# Side-chain choices for a minibinder against a lipocalin-like protein

The target is a lipocalin-like domain-containing protein from Christiangramia: MTRFILIFSLVILSSCSKESEHFEMVDLSVQTLTGEWQLTRKYVSPGGEAIWENVKNGPVYKFSADNTFQYSEEHCLSGTYSLNDDTLNLICSDSDDIRSYHISEITTGSLEISFTGCIESCIYYYEKR

The starting binder is a helical protein of 90 residues: MMRILEILLRIYKAKSEEEREELFRELREEIRRVIEENGYDFSDEKIDEIFEKLRFRTEEAVKNGLSKEHYEELFENFRAYLMRRMEEAQ

In silico complex, binder last:
């Protein structure tokens, strides 16, 4: 019990000290995910060392309490979503395609997710509107 | 390299864990074969490292019931990753 608590606490403190100093960590749920989230940064590798890149006027996810979502650009513009532990699954309305993300962090104002189809991390950072 | 995708799609279609385990063994050997075909002699440890990254993502896809399209995208990303790992070994 105590060993797992210390390990878990270290992970939380590390996360808070880097990206969410101005926001409080929250538990992932339909309630905490509900809202509008704009992509502002991404961490991707074009074939070399991955870097964080700023995104201007990025696309916006809108998650609703009825388990629906809308996206502001590209295909898969709307559909339903489900949460299973820290996995977010998006089921597109215009196809039976499913997109899956691992949620690594959610705070009162930020959402960090990675696409599960990447062999190495492809990380997308969203800010709540 | 297309044989890797064929094995991944067989994992997508597999009905039992026993069948998937056999396909994962085939997948590891196919990764070795592709590396050797490209003229590289990677250690078992390096092959295992490469294989385990693909296995981890494939098992996630199975657990979450992800689409055939997801497996195809996973393959394209793995192909790029494998080519990079071989290029680094030059």
């Amino acid at each position: 019990m105590t060993r797992f608590i210390l390990i878990f606490s270290l992970v939380i403190l590390s996360s808070c000290s880097k990206e969410s100093e101005h926001f409080e960590m929250v538990d992932l749920s339909v309630q905490t995910l509900t809202g509008e989230w704009q992509l502002t940064r991404k961490y991707v590798s074009p074939g070399g060392e991955a870097i964080w890149e700023n995104v201007k006027n990025g696309p916006v996810y809108k998650f609703s309490a009825d388990n629906t979502f809308q996206y502001s650009e590209e295909h898969c513009l709307s559909g339903t979503y489900s949460l299973n532990d820290d996995t977010l699954n998006l089921i597109c309305s215009d196809s039976d395609d499913i997109r899956s993300y691992h949620i690594s962090e959610i705070t009162t104002g930020s959402l960090e997710i990675s696409f599960t189809g990447c062999i190495e991390s492809c990380i997308y950072y969203y800010e709540k509107r | 390299m297309m044989r890797i995708l064929e094995i991944l799609l067989r994992i997508y279609k597999a009905k039992s864990e026993e069948e998937r385990e056999e396909l994962f063994r085939e997948l590891r050997e196919e990764i070795r074969r592709v590396i050797e075909e490209n003229g590289y002699d990677f250690s078992d440890e390096k092959i295992d490292e490469i294989f385990e990254k693909l296995r981890f993502r494939t098992e996630e896809a199975v657990k979450n019931g992800l689409s055939k399209e997801h497996y195809e995208e996973l393959f394209e990303n793995f192909r790029a990753y494998l080519m990079r790992r071989m290029e680094e070994a030059q």

The site combines a strand surface, formed by target Asp97 to Ser100 and Phe115, with a loop running from target Thr116 to Glu120. The binder meets it with helix 3, helix 4 and the loop between them. Every complex here is a computed model, and every binding outcome is a prediction rather than a measurement. Each round mutates the template, the best binder so far, and is compared with it.

## Round 1: Position 70

Mutating histidine 70 to phenylalanine is predicted to impair binding greatly. His70, on helix 4, rests against target Phe115. Phenylalanine keeps an aromatic ring but is larger and has no polar atoms. The variant cannot be placed reliably on the target, so the cause is uncertain, and His70 stays.

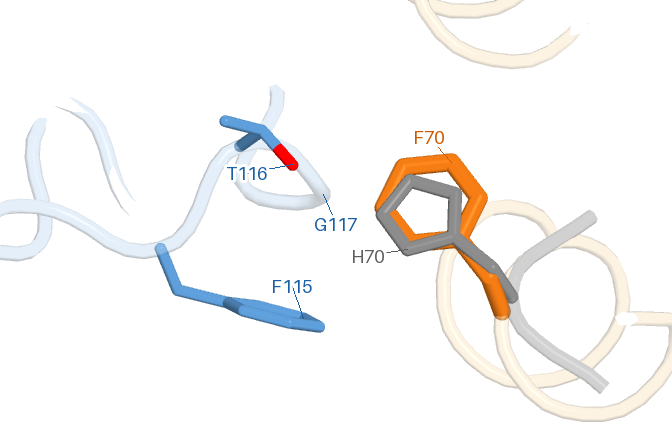
Histidine 70 to phenylalanine beside target Phe115, Thr116 and Gly117, with the old side chain gray, the new one orange and target residues blue. Dashes in these pictures mark polar contacts in a single prediction; the discussion ignores those that don't recur across predictions.

## Round 2: Positions 65 and 84

With glycine 65 to asparagine and arginine 84 to leucine, the binder comes out ahead in the prediction. Loop position 65 only grazes target Ile98, before and after. On helix 4, Arg84's salt bridge to target Glu120 gives way to Leu84 packing against target Pro46 and Gly47, a patch suited to a nonpolar side chain. Binder Lys53 takes over the salt bridge, and binder Asn77 gains contact with target Cys118. Neither mutation can be credited alone, and both enter the template.

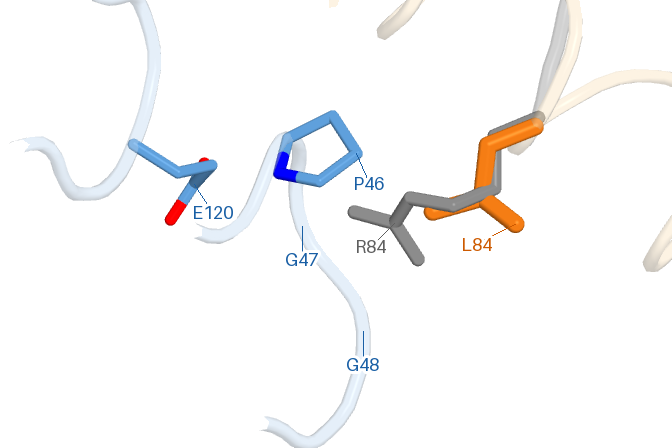
Arginine 84 to leucine, with target Pro46, Gly47, Gly48 and Glu120.

## Round 3: Positions 69 and 81

Glutamate 69 to aspartate, together with tyrosine 81 to asparagine, falls far behind in the prediction and yields no dependable complex. Both sit on helix 4. Aspartate preserves the negative charge that Glu69 holds near target Asp97, while asparagine removes the broad ring covering target Ile119 and Glu120. Lost packing is a plausible cause, though the effects cannot be separated. Neither mutation is kept.

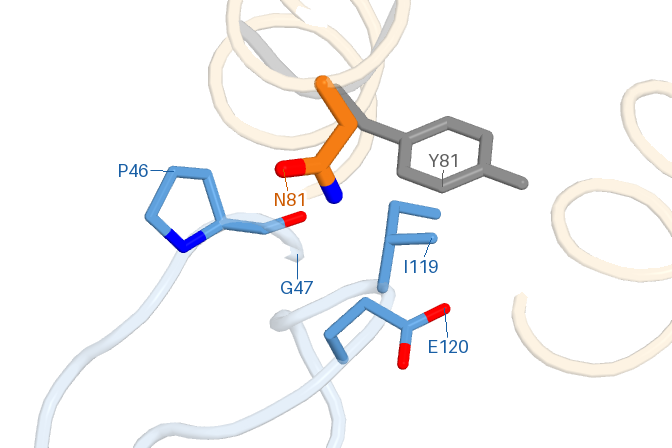
Tyrosine 81 to asparagine, overlaid on the template's pose, near target Pro46, Gly47, Ile119 and Glu120.

## Round 4: Position 53

Changing lysine 53 to arginine is predicted to make binding much weaker. From helix 3, Lys53 lies against target Ile119 and pairs with target Glu120. Arginine retains the charge, so its broader, flat tip may be the difficulty, but there is no trustworthy model to confirm this. The template keeps lysine.

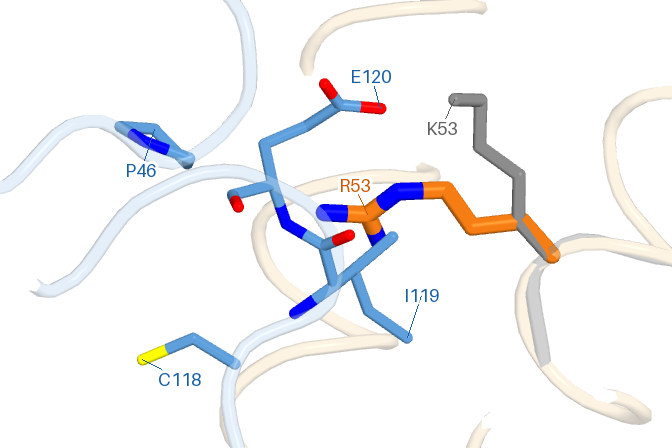
Lysine 53 to arginine, superimposed on the template's pose, with target Pro46, Cys118, Ile119 and Glu120.

## Round 5: Positions 57 and 66

Arginine 57 to glycine with leucine 66 to isoleucine is predicted to impair binding severely, leaving the placement uncertain. Arg57, on helix 3, touches target Thr116 and hydrogen-bonds to the backbone of target Cys118. Glycine removes that side chain and tends to loosen helices. In the loop, isoleucine reshapes a residue resting on target Ile98 and Ser100. Either could be responsible, and both are dropped.

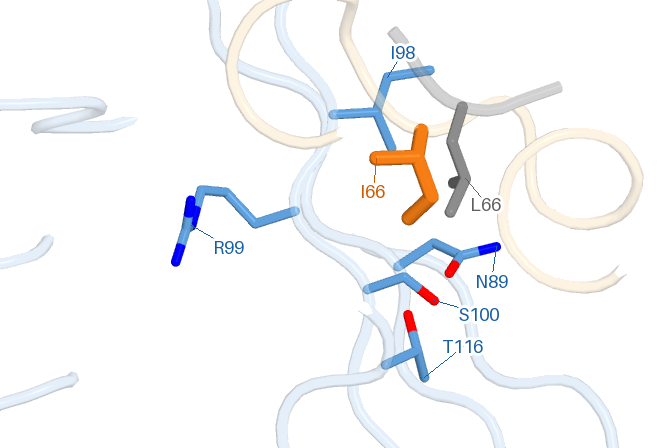
Leucine 66 to isoleucine, overlaid on the template's pose, near target Asn89, Ile98, Arg99, Ser100 and Thr116.

## Round 6: Positions 60 and 78

The variant carrying glutamate 60 to asparagine and phenylalanine 78 to leucine comes out far behind in the prediction. Glu60, on helix 3, hydrogen-bonds to target His102, and Phe78, on helix 4, contacts target Ile119. Both replacements are smaller and may fall short of these partners, although no clear binding arrangement emerges. The template is unchanged.

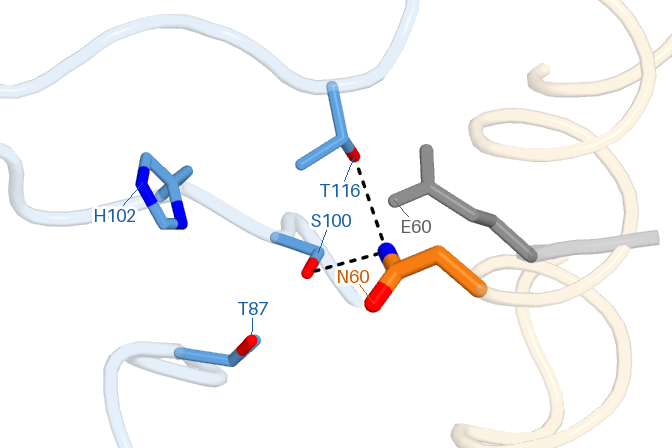
Glutamate 60 to asparagine, with target Thr87, Ser100, His102 and Thr116.

## Round 7: Position 74

With leucine 74 to tyrosine, the binder is predicted to bind far more weakly. Leu74, on helix 4, sits against target Gly117. Glycine has no side chain, so this is a close approach to the backbone, with perhaps too little room for a phenol ring. The variant's placement is unreliable, and leucine remains.

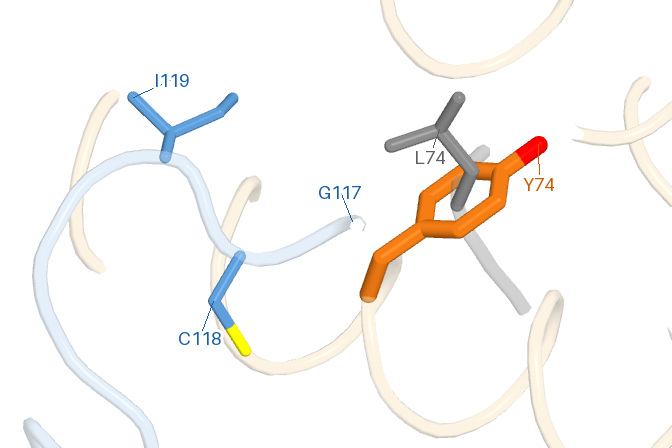
Leucine 74 to tyrosine beside target Gly117, Cys118 and Ile119.

## Round 8: Positions 59 and 65

Glutamate 59 to leucine and asparagine 65 to glycine together are predicted to impair binding sharply. Position 59, on helix 3, has no consistent target contact with either residue, and position 65 loses only a glancing touch on target Ile98. Elsewhere, binder Leu74 gains packing on target Ile119, while binder Lys53 loses packing on target Glu120. These small shifts do not explain so large a drop. Both mutations are discarded.

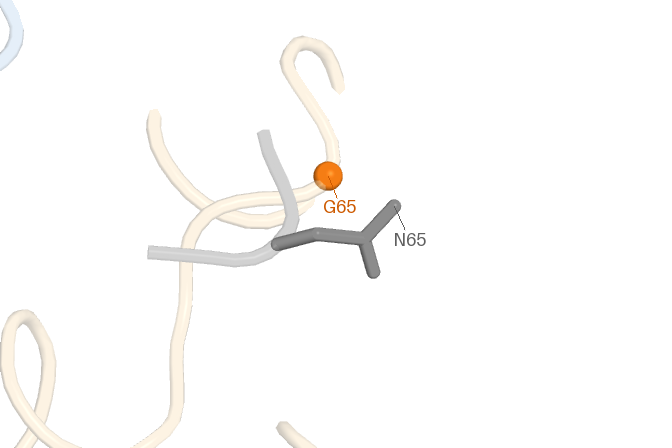
Asparagine 65 to glycine, with no target residue near enough to be drawn.

## Round 9: Position 69

Mutating glutamate 69 to arginine is predicted to improve binding. Glu69 places a negative charge beside the negative target Asp97. Arg69 forms a salt bridge with that aspartate and also reaches target His75, packing against it and making a hydrogen bond. Replacing repulsion with attraction is the likely benefit, and Arg69 joins the template.

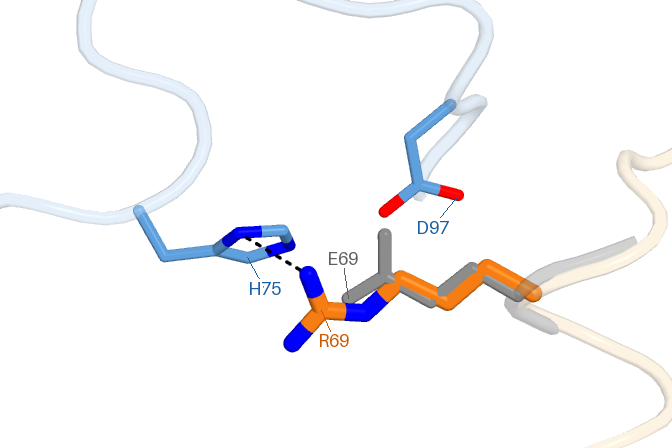
Glutamate 69 to arginine, with target His75 and Asp97.

## Round 10: Positions 60 and 77

Combining glutamate 60 to aspartate with asparagine 77 to isoleucine puts the binder far behind in the prediction, without a credible complex. Aspartate shortens the side chain that reaches target His102. On helix 4, Asn77 touches target Cys118 and hydrogen-bonds to the backbone of target Gly117, a bond isoleucine's side chain cannot make. Either polar contact could matter, and neither mutation is retained.

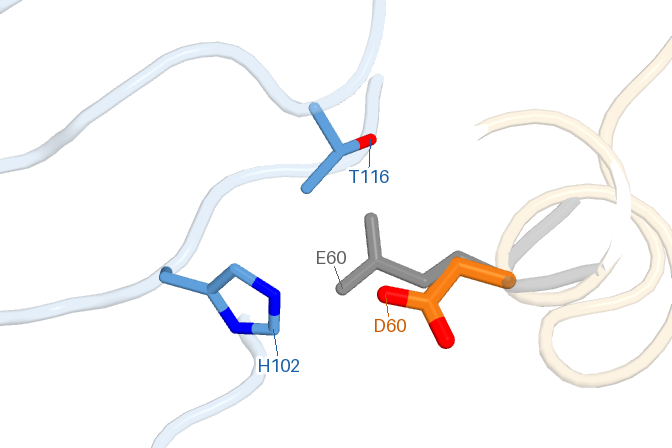
Glutamate 60 to aspartate, superimposed on the template's pose, near target His102 and Thr116.

## Round 11: Position 70

Histidine 70 to phenylalanine, now made in the template containing Arg69, is predicted to weaken binding greatly. The ring extends its contact from target Phe115 and Thr116 to Gly117, and binder Arg57 gains a hydrogen bond to the backbone of target Ile119. However, binder Arg69 loses its salt bridge to target Asp97. The larger ring may disturb how the neighboring residues sit, despite its added contact. His70 stays.

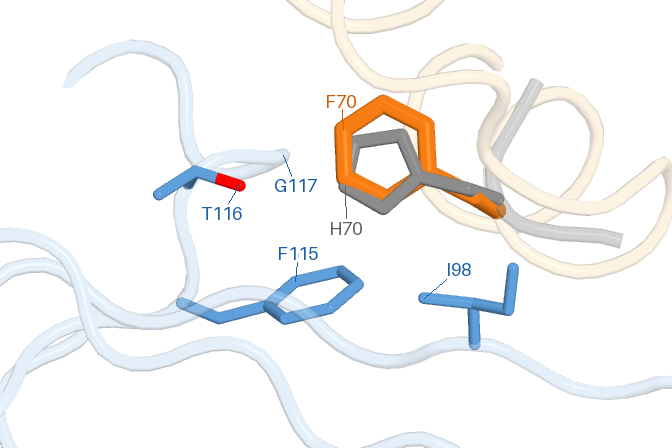
Histidine 70 to phenylalanine, with target Ile98, Phe115, Thr116 and Gly117.

## Round 12: Positions 66 and 70

When leucine 66 to valine accompanies histidine 70 to phenylalanine, the binder is predicted to bind more tightly. Phe70 again covers target Phe115, Thr116 and Gly117, while Val66 only brushes target Ile98 and Ser100, where leucine packed. Binder Arg57 gains contact with target Ile119 and a hydrogen bond to the backbone of target Glu120. The backbone of binder Asn64 bonds to target Asn89, and binder Glu60 loses its bond to target His102.

Only Val66 distinguishes this variant from that of round 11, so the smaller residue may give Phe70 room to settle. Valine is untested with His70, and the mutations enter the template as a pair.

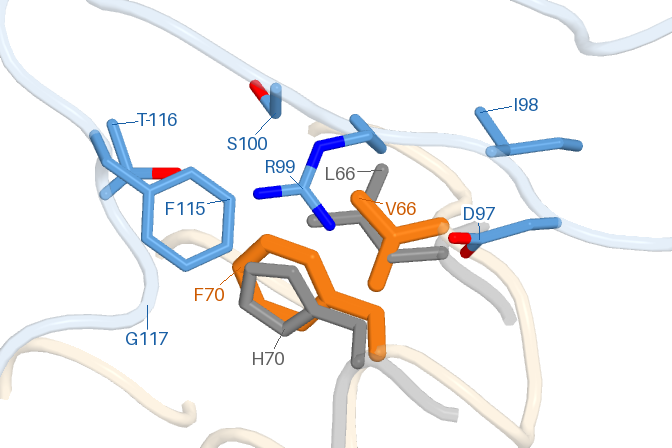
Leucine 66 to valine and histidine 70 to phenylalanine, with target Asp97 to Ser100 and Phe115 to Gly117.

## Round 13: Positions 54 and 78

Leucine 54 to tyrosine plus phenylalanine 78 to valine is predicted to impair binding heavily. Leu54, on helix 3, lightly touches target Ile119, and Phe78 packs against the same residue. Adding bulk on one side and removing it on the other may spoil the fit around that isoleucine, but the modeled complex is too uncertain to tell. Both are dropped.

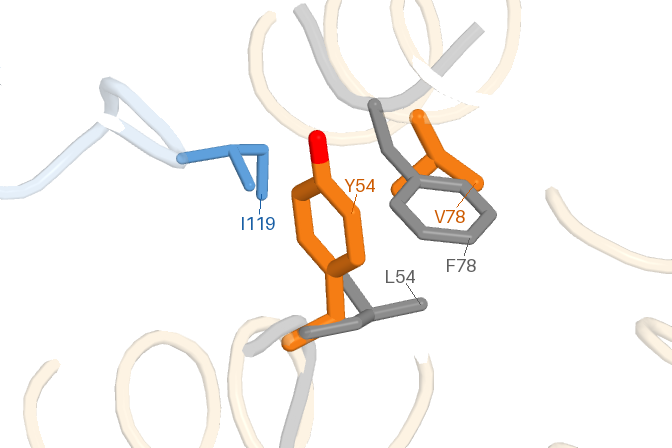
Leucine 54 to tyrosine and phenylalanine 78 to valine, overlaid on the template's pose, around target Ile119.

## Round 14: Position 69

Arginine 69 to lysine comes out about level in the prediction. In the current template, Arg69 lies against target Asp97 without a salt bridge, and Lys69 does the same. This suggests that a long, positive side chain matters more here than the shape of its tip. Arg69 is retained.

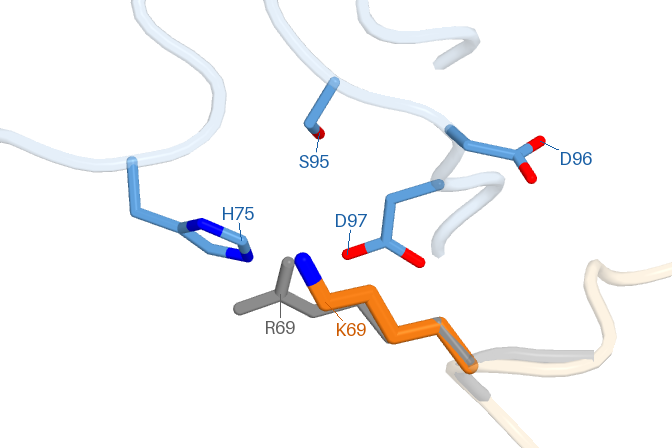
Arginine 69 to lysine, with target His75, Ser95, Asp96 and Asp97.

## Round 15: Positions 67 and 78

With serine 67 to valine and phenylalanine 78 to tyrosine, predicted binding is much weaker and the binder's position is unresolved. Ser67, in the loop, hydrogen-bonds to target Asp97 and the backbone of target Ile98, and valine lacks the hydroxyl for such bonds. Tyrosine adds a hydroxyl to the ring contacting the nonpolar target Ile119. Either mismatch could account for the loss, and the template stands.

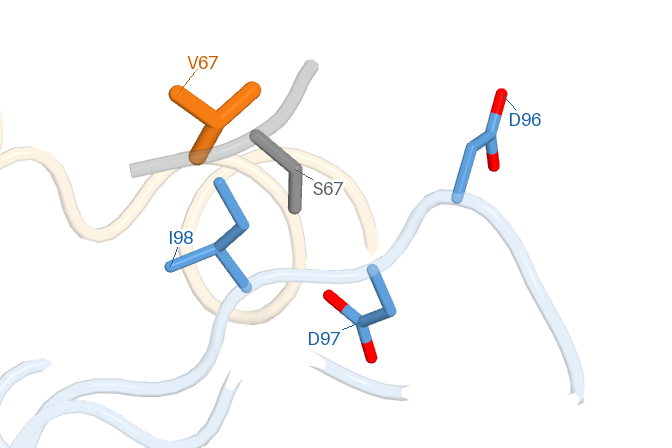
Serine 67 to valine, superimposed on the template's pose, near target Asp96, Asp97 and Ile98.

## Round 16: Positions 53 and 60

Lysine 53 to aspartate, paired with glutamate 60 to methionine, finishes far behind in the prediction and gives no reliable model. Aspartate puts a negative charge where Lys53 pairs with target Glu120. Glu60 now only skims target Thr116, making the charge reversal the likelier cause, though it is not tested alone. Neither mutation is adopted.

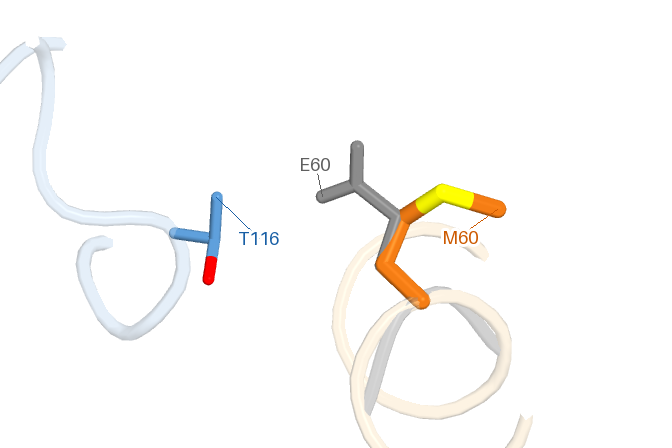
Glutamate 60 to methionine, overlaid on the template's pose, beside target Thr116.

## Round 17: Positions 74 and 77

The pairing of leucine 74 to methionine and asparagine 77 to glutamate is predicted to bind far more weakly. Methionine puts a longer, flexible chain against target Gly117. Glutamate replaces the amide bonded to that glycine's backbone with a charged group that cannot donate a hydrogen bond. Both may fit this loop poorly, but no convincing complex is available to check. The template keeps Leu74 and Asn77.

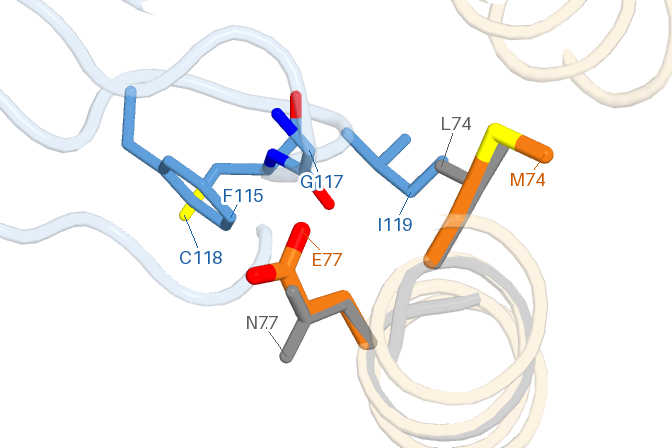
Leucine 74 to methionine and asparagine 77 to glutamate, superimposed on the template's pose, with target Phe115, Gly117, Cys118 and Ile119.

## Round 18: Positions 54 and 57

Leucine 54 to glutamine with arginine 57 to lysine is predicted to impair binding greatly, leaving the placement in doubt. Glutamine introduces polarity near target Ile119. Arg57 hydrogen-bonds to the backbones of target Cys118 and Glu120, a span that lysine's compact tip may struggle to bridge. The effects cannot be separated, and both mutations are discarded.

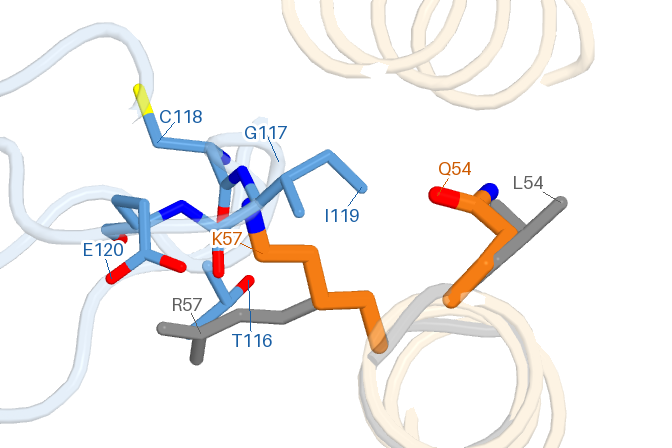
Leucine 54 to glutamine and arginine 57 to lysine, overlaid on the template's pose, with target Thr116 to Glu120.

## The resulting binder

The best design is the template from round 12: MMRILEILLRIYKAKSEEEREELFRELREEIRRVIEENGYDFSDEKIDEIFEKLRFRTEEAVKNNVSKRFYEELFENFRAYLMLRMEEAQ

It carries Asn65, Val66, Arg69, Phe70 and Leu84. It is predicted to bind far more tightly than the starting binder, and its interface is modeled with confidence.

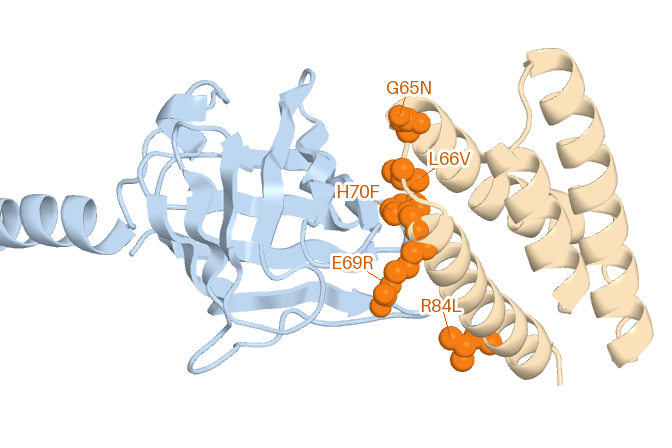
The whole final complex, with the target pale blue, the binder pale orange and side chains that differ from the start as orange spheres.

## What the target wants

Along the target's Gly117 to Glu120 loop, the predictions favor close packing combined with well-placed polar groups. Binder Leu74 fits against the glycine, Phe78 and Tyr81 cover target Ile119, and Lys53 pairs with target Glu120. Binder Arg57 and Asn77 hydrogen-bond to the loop's backbone. Nearby, binder Leu84 offers a nonpolar surface to target Gly47.

On the strand side, the predictions favor arginine or lysine at binder position 69 and the small hydroxyl of Ser67, both beside target Asp97. Binder Phe70 suits target Phe115 when accompanied by the smaller Val66. Binder Glu73, which pairs with target Arg99, and Asn64, which bonds to target Asn89 and Ser100, also contribute contacts but are never varied.

The predictions argue against an acid at binder position 69, tyrosine at 74, arginine at 53, and phenylalanine at 70 while Leu66 remains. They also discourage shrinking the aromatics at 78 and 81, placing an acid at 53, or replacing the hydrogen-bonding side chains at 57, 67 and 77, although that evidence comes only from paired mutations.